Redesigning a Minibinder Against a Sorangium NUDIX Hydrolase

The starting design is an 80-residue minibinder that lays its first strand alongside a strand of its target, a NUDIX hydrolase from Sorangium.

Target sequence: MRLIKSMAGWLLGYVDPREPLGSSLINALSRLPIHLAADAVCLRRNADSGALEVLLTQRGASAAGPGEWCCPGSVLSPGEQPEHVLHRVGMTISDFTFVGDYFSAAARGWMLSRVHQAKLAEVPATGAWWPVEQLPNNLVPKHRELVIPMAVKAFHAQRAKRSQKVASAPLT

Starting binder: STERENFDLLSDALEAIKAKHPDVAEMDLHIISNGDGTFFYLTFLDKNGKMHVAQVAADASEEEARAAAEKLLALVEEHN

Folding the sequences together gives this model.
């Protein structure tokens, strides 16, 4: 393993950075740095059923998992903040709360996603609301098992704190 | 640090499980840091698309970290 890294470093020393790198080299190098991303778990309570629902969007035909559902998320560009992920898809946010960091390997290298819980001010133009207890079968597995549960747990913990604080408040 | 040692231990264990089961398409190590602390997740995606998870606190004992790796191995052997 160390020999391979030494050889790669040596060969990269001969690459002229003033010339285009080419797609093969760009793709190979994209695996090495850590990518910064944000994911948003947009939650609402259905007024009729009382069920907690999450906003999911479907991946496009050219994506790595075409037709899979996922939470809104994106790799961040320089200068972008995590809430820009929702703004780029035309969503108006009324609340945006950091939940935690999620660091994992992905097809294009290691990714750190800053996971947020969000509440939308308006009904979104795209996506669909799914009950968190009846998520679609073709939901991206890491969103189903890791991302959404962490945000839902944080949501319930915050609600429990609010209920406890109200119940223990002194009466005038 | 303990968290770095546990990460390296789990990373090495994951590579060993992959070598033993080269037909498994997706097997990954994840790090989640939130209000409850920092946790390592070992995951395996079975052929039906179900993700199986073994979890351990990042600052757990070495024994607890090894137990999480053994739990993932058992899940792979049961569902692969």
């Amino acid at each position: 393993m160390r020999l391979i890294k030494s050889m790669a470093g040596w060969l990269l020393g001969y690459v002229d950075p003033r010339e285009p790198l080419g797609s093969s080299l760009i793709n190979a190098l994209s695996r090495l740095p850590i990518h910064l991303a944000a994911d948003a778990v947009c939650l609402r309570r259905n007024a009729d059923s009382g069920a907690l629902e999450v906003l999911l969007t479907q991946r496009g035909a050219s994506a790595a998992g075409p037709g899979e559902w996922c939470c809104p998320g994106s790799v961040l560009s320089p200068g972008e903040q995590p809430e820009h992920v929702l703004h780029r898809v035309g969503m108006t946010i009324s609340d945006f709360t950091f939940v935690g960091d999620y660091f994992s390997a992905a097809a294009r290298g290691w990714m750190l996603s800053r996971v947020h819980q969000a509440k939308l001010a308006e009904v979104p133009a795209t996506g669909a609301w799914w009950p968190v207890e009846q998520l679609p079968n073709n939901l991206v597995p890491k969103h189903r098992e890791l991302v959404i549960p962490m945000a839902v747990k944080a949501f319930h913990a915050q609600r429990a704190k609010r209920s406890q604080k109200v119940a223990s408040a002194p009466l005038t | 640090s303990t968290e770095r040692e546990n990460f390296d231990l789990l990373s090495d264990a994951l590579e060993a499980i992959k070598a033993k089961h080269p037909d498994v398409a997706e097997m990954d190590l994840h790090i989640i840091s939130n209000g409850d602390g920092t946790f390592f997740y070992l995951t395996f995606l079975d052929k039906n698309g179900k993700m199986h998870v073994a979890q351990v606190a990042a600052d757990a004992s070495e024994e607890e970290a090894r137990a999480a790796a053994e739990k993932l191995l058992a899940l792979v052997e049961e569902h692969n």

Binder Ile31 and Ser33 make backbone hydrogen bonds with target Phe103 and Asp101, respectively. Binder His30 hydrogen-bonds to target Tyr102 and Ser104, while binder Ile32 sits against target Tyr102, Leu146 and Met150. From neighbouring strands, binder Tyr41, Leu45 and Met51 cover a helical stretch of the target between Pro141 and Leu146, and binder Asp36 forms a salt bridge with target Lys153.

Every structure and outcome here is computed, and none is measured. Each candidate is built from the baseline, the best design so far, and compared with it.

1. Is the combination of His30Met, Ser33Asn and Thr43Trp harmful or helpful? Prediction: Neither, apparently, and the baseline stays. Met30 loses histidine's hydrogen bonds to target Tyr102 and Ser104, and binder Ile32 loses contact with target Met150. In exchange, Asn33 adds a hydrogen bond to target Asp101, and Met30 and Trp43 both reach target Lys142. The gains and losses may cancel.

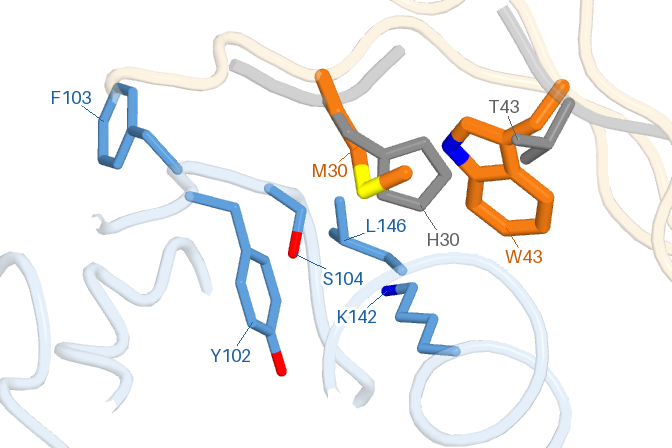
His30Met and Thr43Trp near target Tyr102, Ser104, Lys142 and Leu146, with old side chains gray, new ones orange and target residues blue. The close-ups each come from a single predicted structure, whose polar contacts are dashed; a bond that most other predictions lack is treated as absent in the text.

2. How does a candidate with Leu29Phe, Ile31Thr and Ile32Leu fare against the baseline? Prediction: It fares worse and is dropped. Thr31 keeps the backbone bond to target Phe103 but no longer rests against that residue. Leu32 retains target Met150 while losing Tyr102 and Leu146, and Phe29 remains peripheral. Binder Val53 gains contact with target Glu145. Poorer hydrophobic packing along the first strand is a plausible cause, though no single substitution can be blamed.

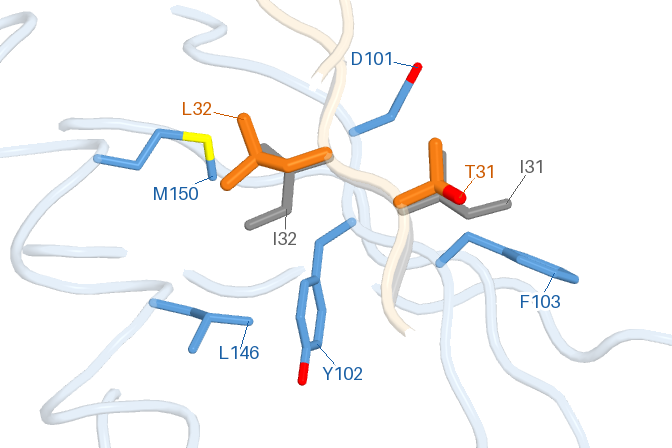
Ile32Leu and Ile31Thr with target Tyr102, Phe103, Leu146 and Met150.

3. Do Ile31Ala, Gln55Glu and Glu77Lys strengthen or weaken the complex? Prediction: They strengthen the modelled complex, and all three enter the baseline. Ala31 keeps both the backbone bond and the packing with target Phe103, which now also meets Phe7 from the binder's first helix, perhaps because alanine leaves room. Binder positions 55, in the third strand, and 77, in the second helix, make no lasting target contact before or after, but their contribution cannot be separated out.

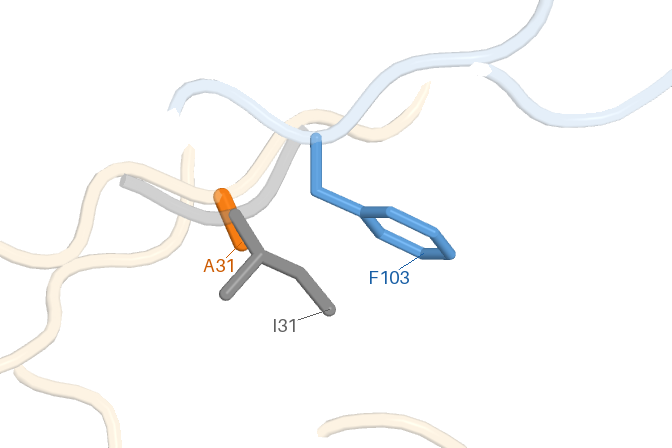
Ile31Ala beside target Phe103.

4. What happens to binding if we go with Leu29Val? Prediction: Computed binding is roughly unchanged, so leucine stays. On the binder's first strand, Leu29 only grazes target Phe103, Ser104, Ala105 and Trp110, and valine grazes all of these but Ala105. With such light contact, a shorter side chain probably has little to lose.

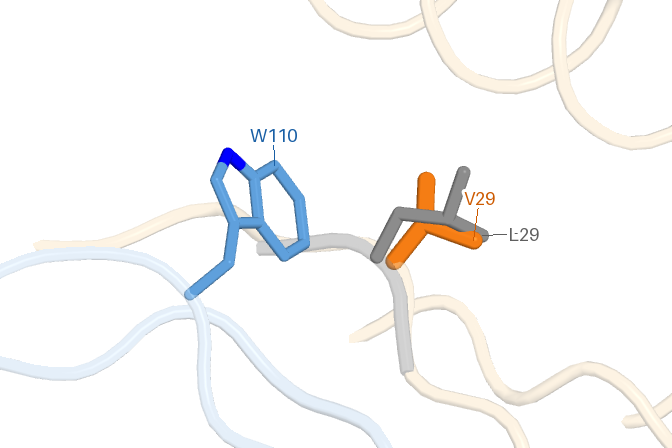
Leu29Val beside target Trp110.

5. If the Asn48Asp candidate were made, would it lose grip on the target? Prediction: No, its expected grip is about the same, and the baseline stands. This binder loop position has no stable target contact with either side chain, so the new charge has no evident partner. Elsewhere, binder Phe7 loses a contact with target Trp110 at no apparent cost.

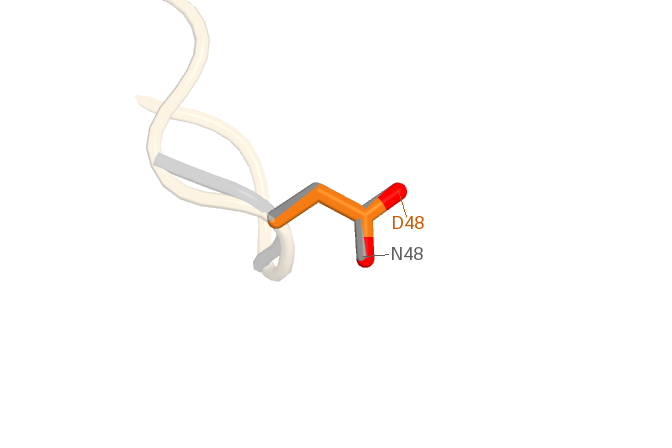
Asn48Asp, with no target residue near enough to draw.

6. Claim: a candidate with Phe7Ser, Asp28Tyr and Asn34Glu binds better than the baseline. Agree or disagree? Prediction: Disagree; it is predicted to bind far worse and is discarded. In the baseline, binder Phe7 lies against target Phe103 and Trp110, Asp28 brushes target Ala105, and the loop residue Asn34 brushes target Val99 and Gly100. The candidate cannot be placed reliably on the target, so there are no new contacts to show whether the lost ring, the added bulk or the relocated charge is responsible.

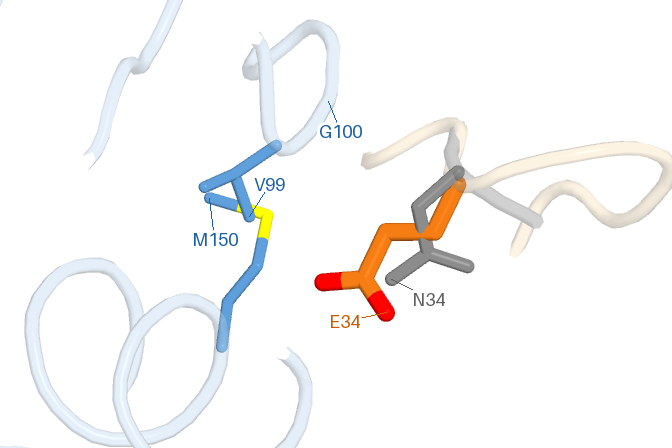
Asn34Glu laid onto the earlier design's pose, with target Val99, Gly100 and Met150.

7. Is Ile32Val harmful or helpful? Prediction: Very harmful, apparently, so isoleucine stays. Binder Ile32 lies in the hydrophobic patch formed by target Tyr102, Leu146 and Met150, and with valine no dependable bound arrangement emerges. Valine suits a strand but is a carbon shorter. Together with the contacts that leucine loses in candidate 2, this suggests that the patch needs both isoleucine's reach and its shape.

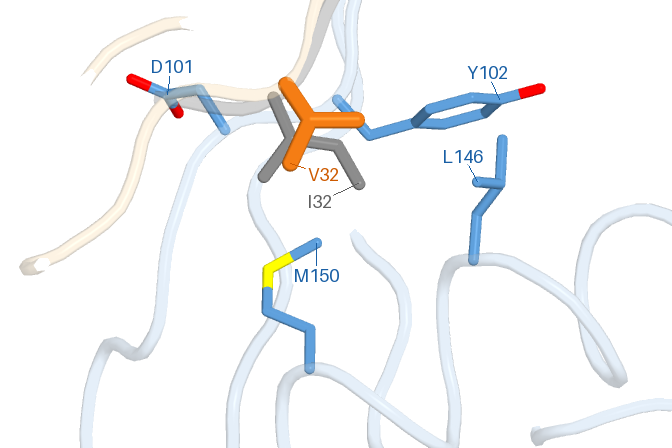
Ile32Val with target Tyr102, Leu146 and Met150.

8. How does Phe7Ala fare compared with the baseline? Prediction: About equally, and it is not adopted. Removing the ring from the binder's first helix ends its contacts with target Phe103 and Trp110, and binder His30 stops leaning on target Ser104. The ring therefore seems dispensable, which casts doubt on its new contact as the explanation for candidate 3.

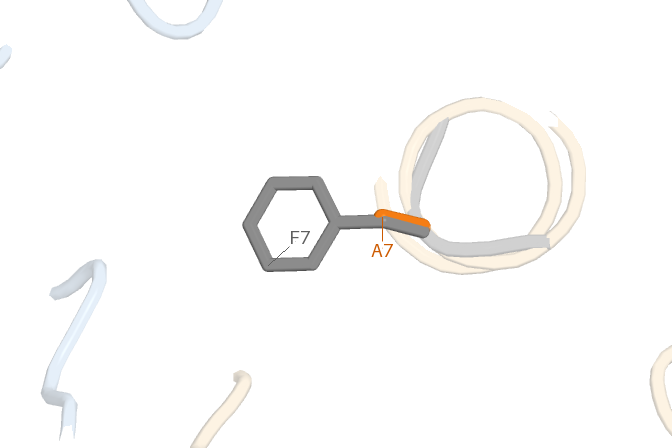
Phe7Ala, with the old binder laid onto the new pose and no target residue near enough to draw.

9. Does Asp28Asn strengthen or weaken the complex? Prediction: It weakens the modelled complex, and aspartate is kept. Either residue, on the binder's first strand, only skims target Ala105, so the contacts do not explain the result. Since the two are nearly the same size, the lost negative charge may be what matters.

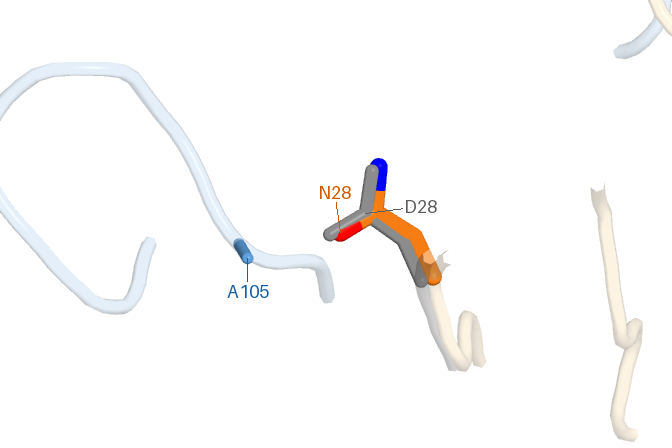
Asp28Asn beside target Ala105.

10. What happens to binding with Ser33Gly? Prediction: Computed binding gets much weaker, and serine remains. Binder Ser33 pairs with target Asp101 through the backbone, whereas the glycine candidate has no convincing position on the target. Glycine could in principle make the same bond, but its flexibility may unsettle the strand that presents it.

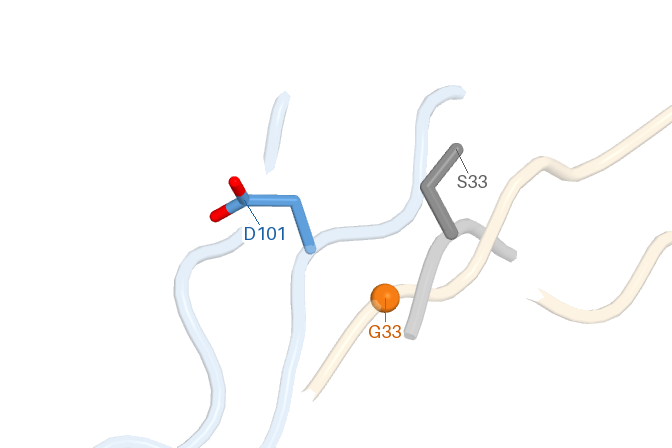
Ser33Gly beside target Asp101.

11. Would a candidate with His21Phe, His30Gln and Val76Ile lose grip? Prediction: Yes, its expected grip loosens greatly, and the baseline holds. Of the replaced binder residues, only His30 steadily engages the target, hydrogen-bonding to Tyr102 and lying against Ser104 and Leu146. His21 is in a loop and Val76 in the second helix. The new complex is too uncertain to read, so losing the ring at position 30 is the natural suspect, although the other substitutions could disturb the fold.

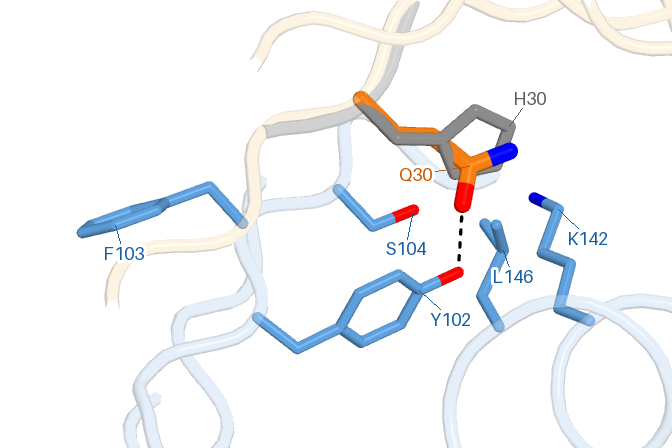
His30Gln with target Tyr102, Ser104, Lys142 and Leu146.

12. Claim: Asn34Thr makes a better binder than the baseline. Agree or disagree? Prediction: Agree; it is predicted to bind better and becomes the baseline. From its loop, Thr34 still brushes target Val99 and Gly100 and now lightly meets Met150. Farther off, binder Leu29 gains a backbone hydrogen bond with target Ala105 and binder Val53 meets target Glu145, while binder His30 loses its packing with target Ser104. Threonine favors extended backbones, so it may help the strands pair over a longer stretch.

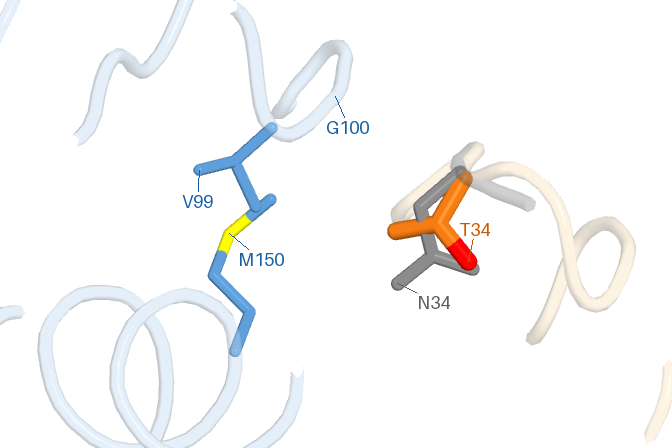
Asn34Thr with target Val99, Gly100 and Met150.

13. Are His30Glu, Ala31Ile and Thr34Asn together harmful or helpful? Prediction: Very harmful, apparently, and none is kept. Glu30 trades the hydrogen bond to target Tyr102 for one to Ser104, and both it and binder Asp28 form salt bridges with target Lys142. Ile31 rests against target Phe103 and Asn34 keeps the loop's light contacts, but the backbone bond from binder Leu29 to target Ala105 disappears. Two substitutions reverse changes adopted earlier, so glutamate cannot be judged alone. New salt bridges evidently do not guarantee improvement.

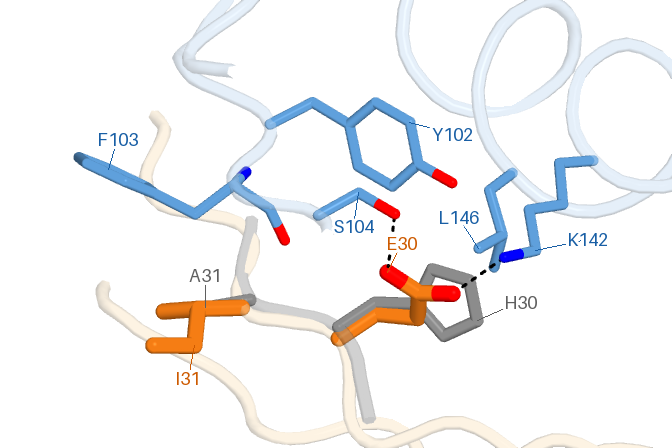
His30Glu and Ala31Ile with target Tyr102, Phe103, Ser104 and Lys142.

14. How does a candidate with Ile32Ser, Ser33Tyr and Met51Gly fare? Prediction: Far worse, leaving the baseline unchanged. Small, polar serine replaces the binder's anchor on target Tyr102, Leu146 and Met150, and bulky tyrosine enters opposite target Asp101. Glycine removes the third-strand side chain covering target Pro141, Lys142 and Glu145. No trustworthy complex results. Lost packing is a likely reason, but the three effects cannot be separated.

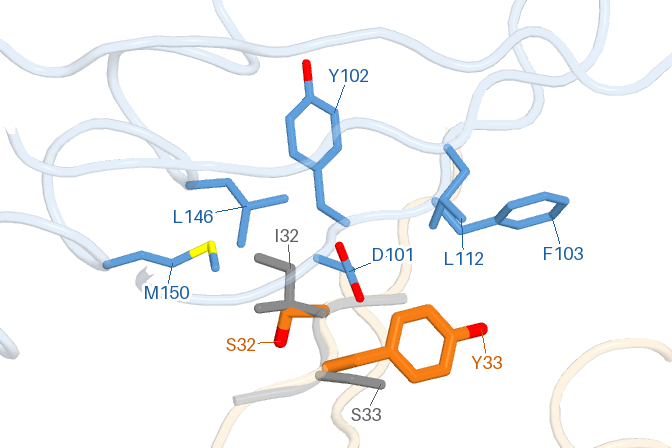
Ile32Ser and Ser33Tyr with target Asp101, Tyr102, Leu146 and Met150.

15. Does His30Asp strengthen or weaken the complex? Prediction: It strengthens the modelled complex and joins the baseline. Asp30 gives up contact with target Leu146 but keeps the hydrogen bond to Tyr102, settles against Ser104 and hydrogen-bonds to the backbone of Ala105. Both it and binder Asp28 form salt bridges with target Lys142. Candidate 13 has those bridges too, so the difference may lie in the shorter aspartate's hydrogen bonds, in retaining binder Ala31 and Thr34, or in both.

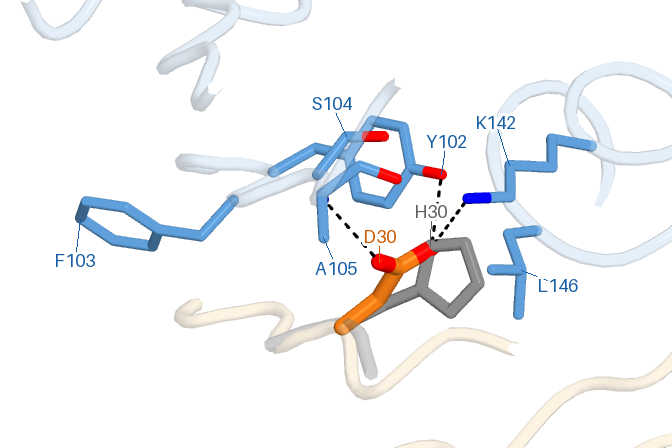
His30Asp with target Tyr102, Ser104, Ala105 and Lys142.

The best design overall carries His30Asp, Ile31Ala, Asn34Thr, Gln55Glu and Glu77Lys. It is predicted to bind far better than the starting design, with a confidently modelled interface.

Final binder: STERENFDLLSDALEAIKAKHPDVAEMDLDAISTGDGTFFYLTFLDKNGKMHVAEVAADASEEEARAAAEKLLALVKEHN

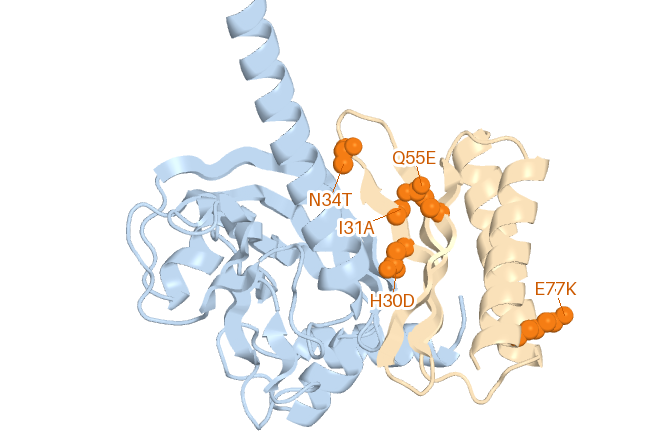
The whole final complex, with the target pale blue, the binder pale orange and side chains that differ from the start as orange spheres.

What, then, does this target want? The predictions favor a binder strand whose positions 31 and 33 pair with the backbone of target Phe103 and Asp101. Alanine suffices at 31, serine serves at 33, and threonine is preferred to asparagine at 34. At position 32, they favor isoleucine against target Tyr102, Leu146 and Met150. They also favor aspartates at binder positions 28 and 30, facing target Lys142, with the hydrogen bond to target Tyr102 preserved.

Binder Tyr41, Leu45, Met51 and Val53 supply largely hydrophobic cover for the target's helical surface, though none is tested alone. Binder positions 7, 29 and 48 tolerate the single substitutions tried. The predictions argue against shortening the binder's Ile32, putting glycine at 33 or neutralizing Asp28, and they suggest caution about gaining salt bridges at the expense of strand pairing.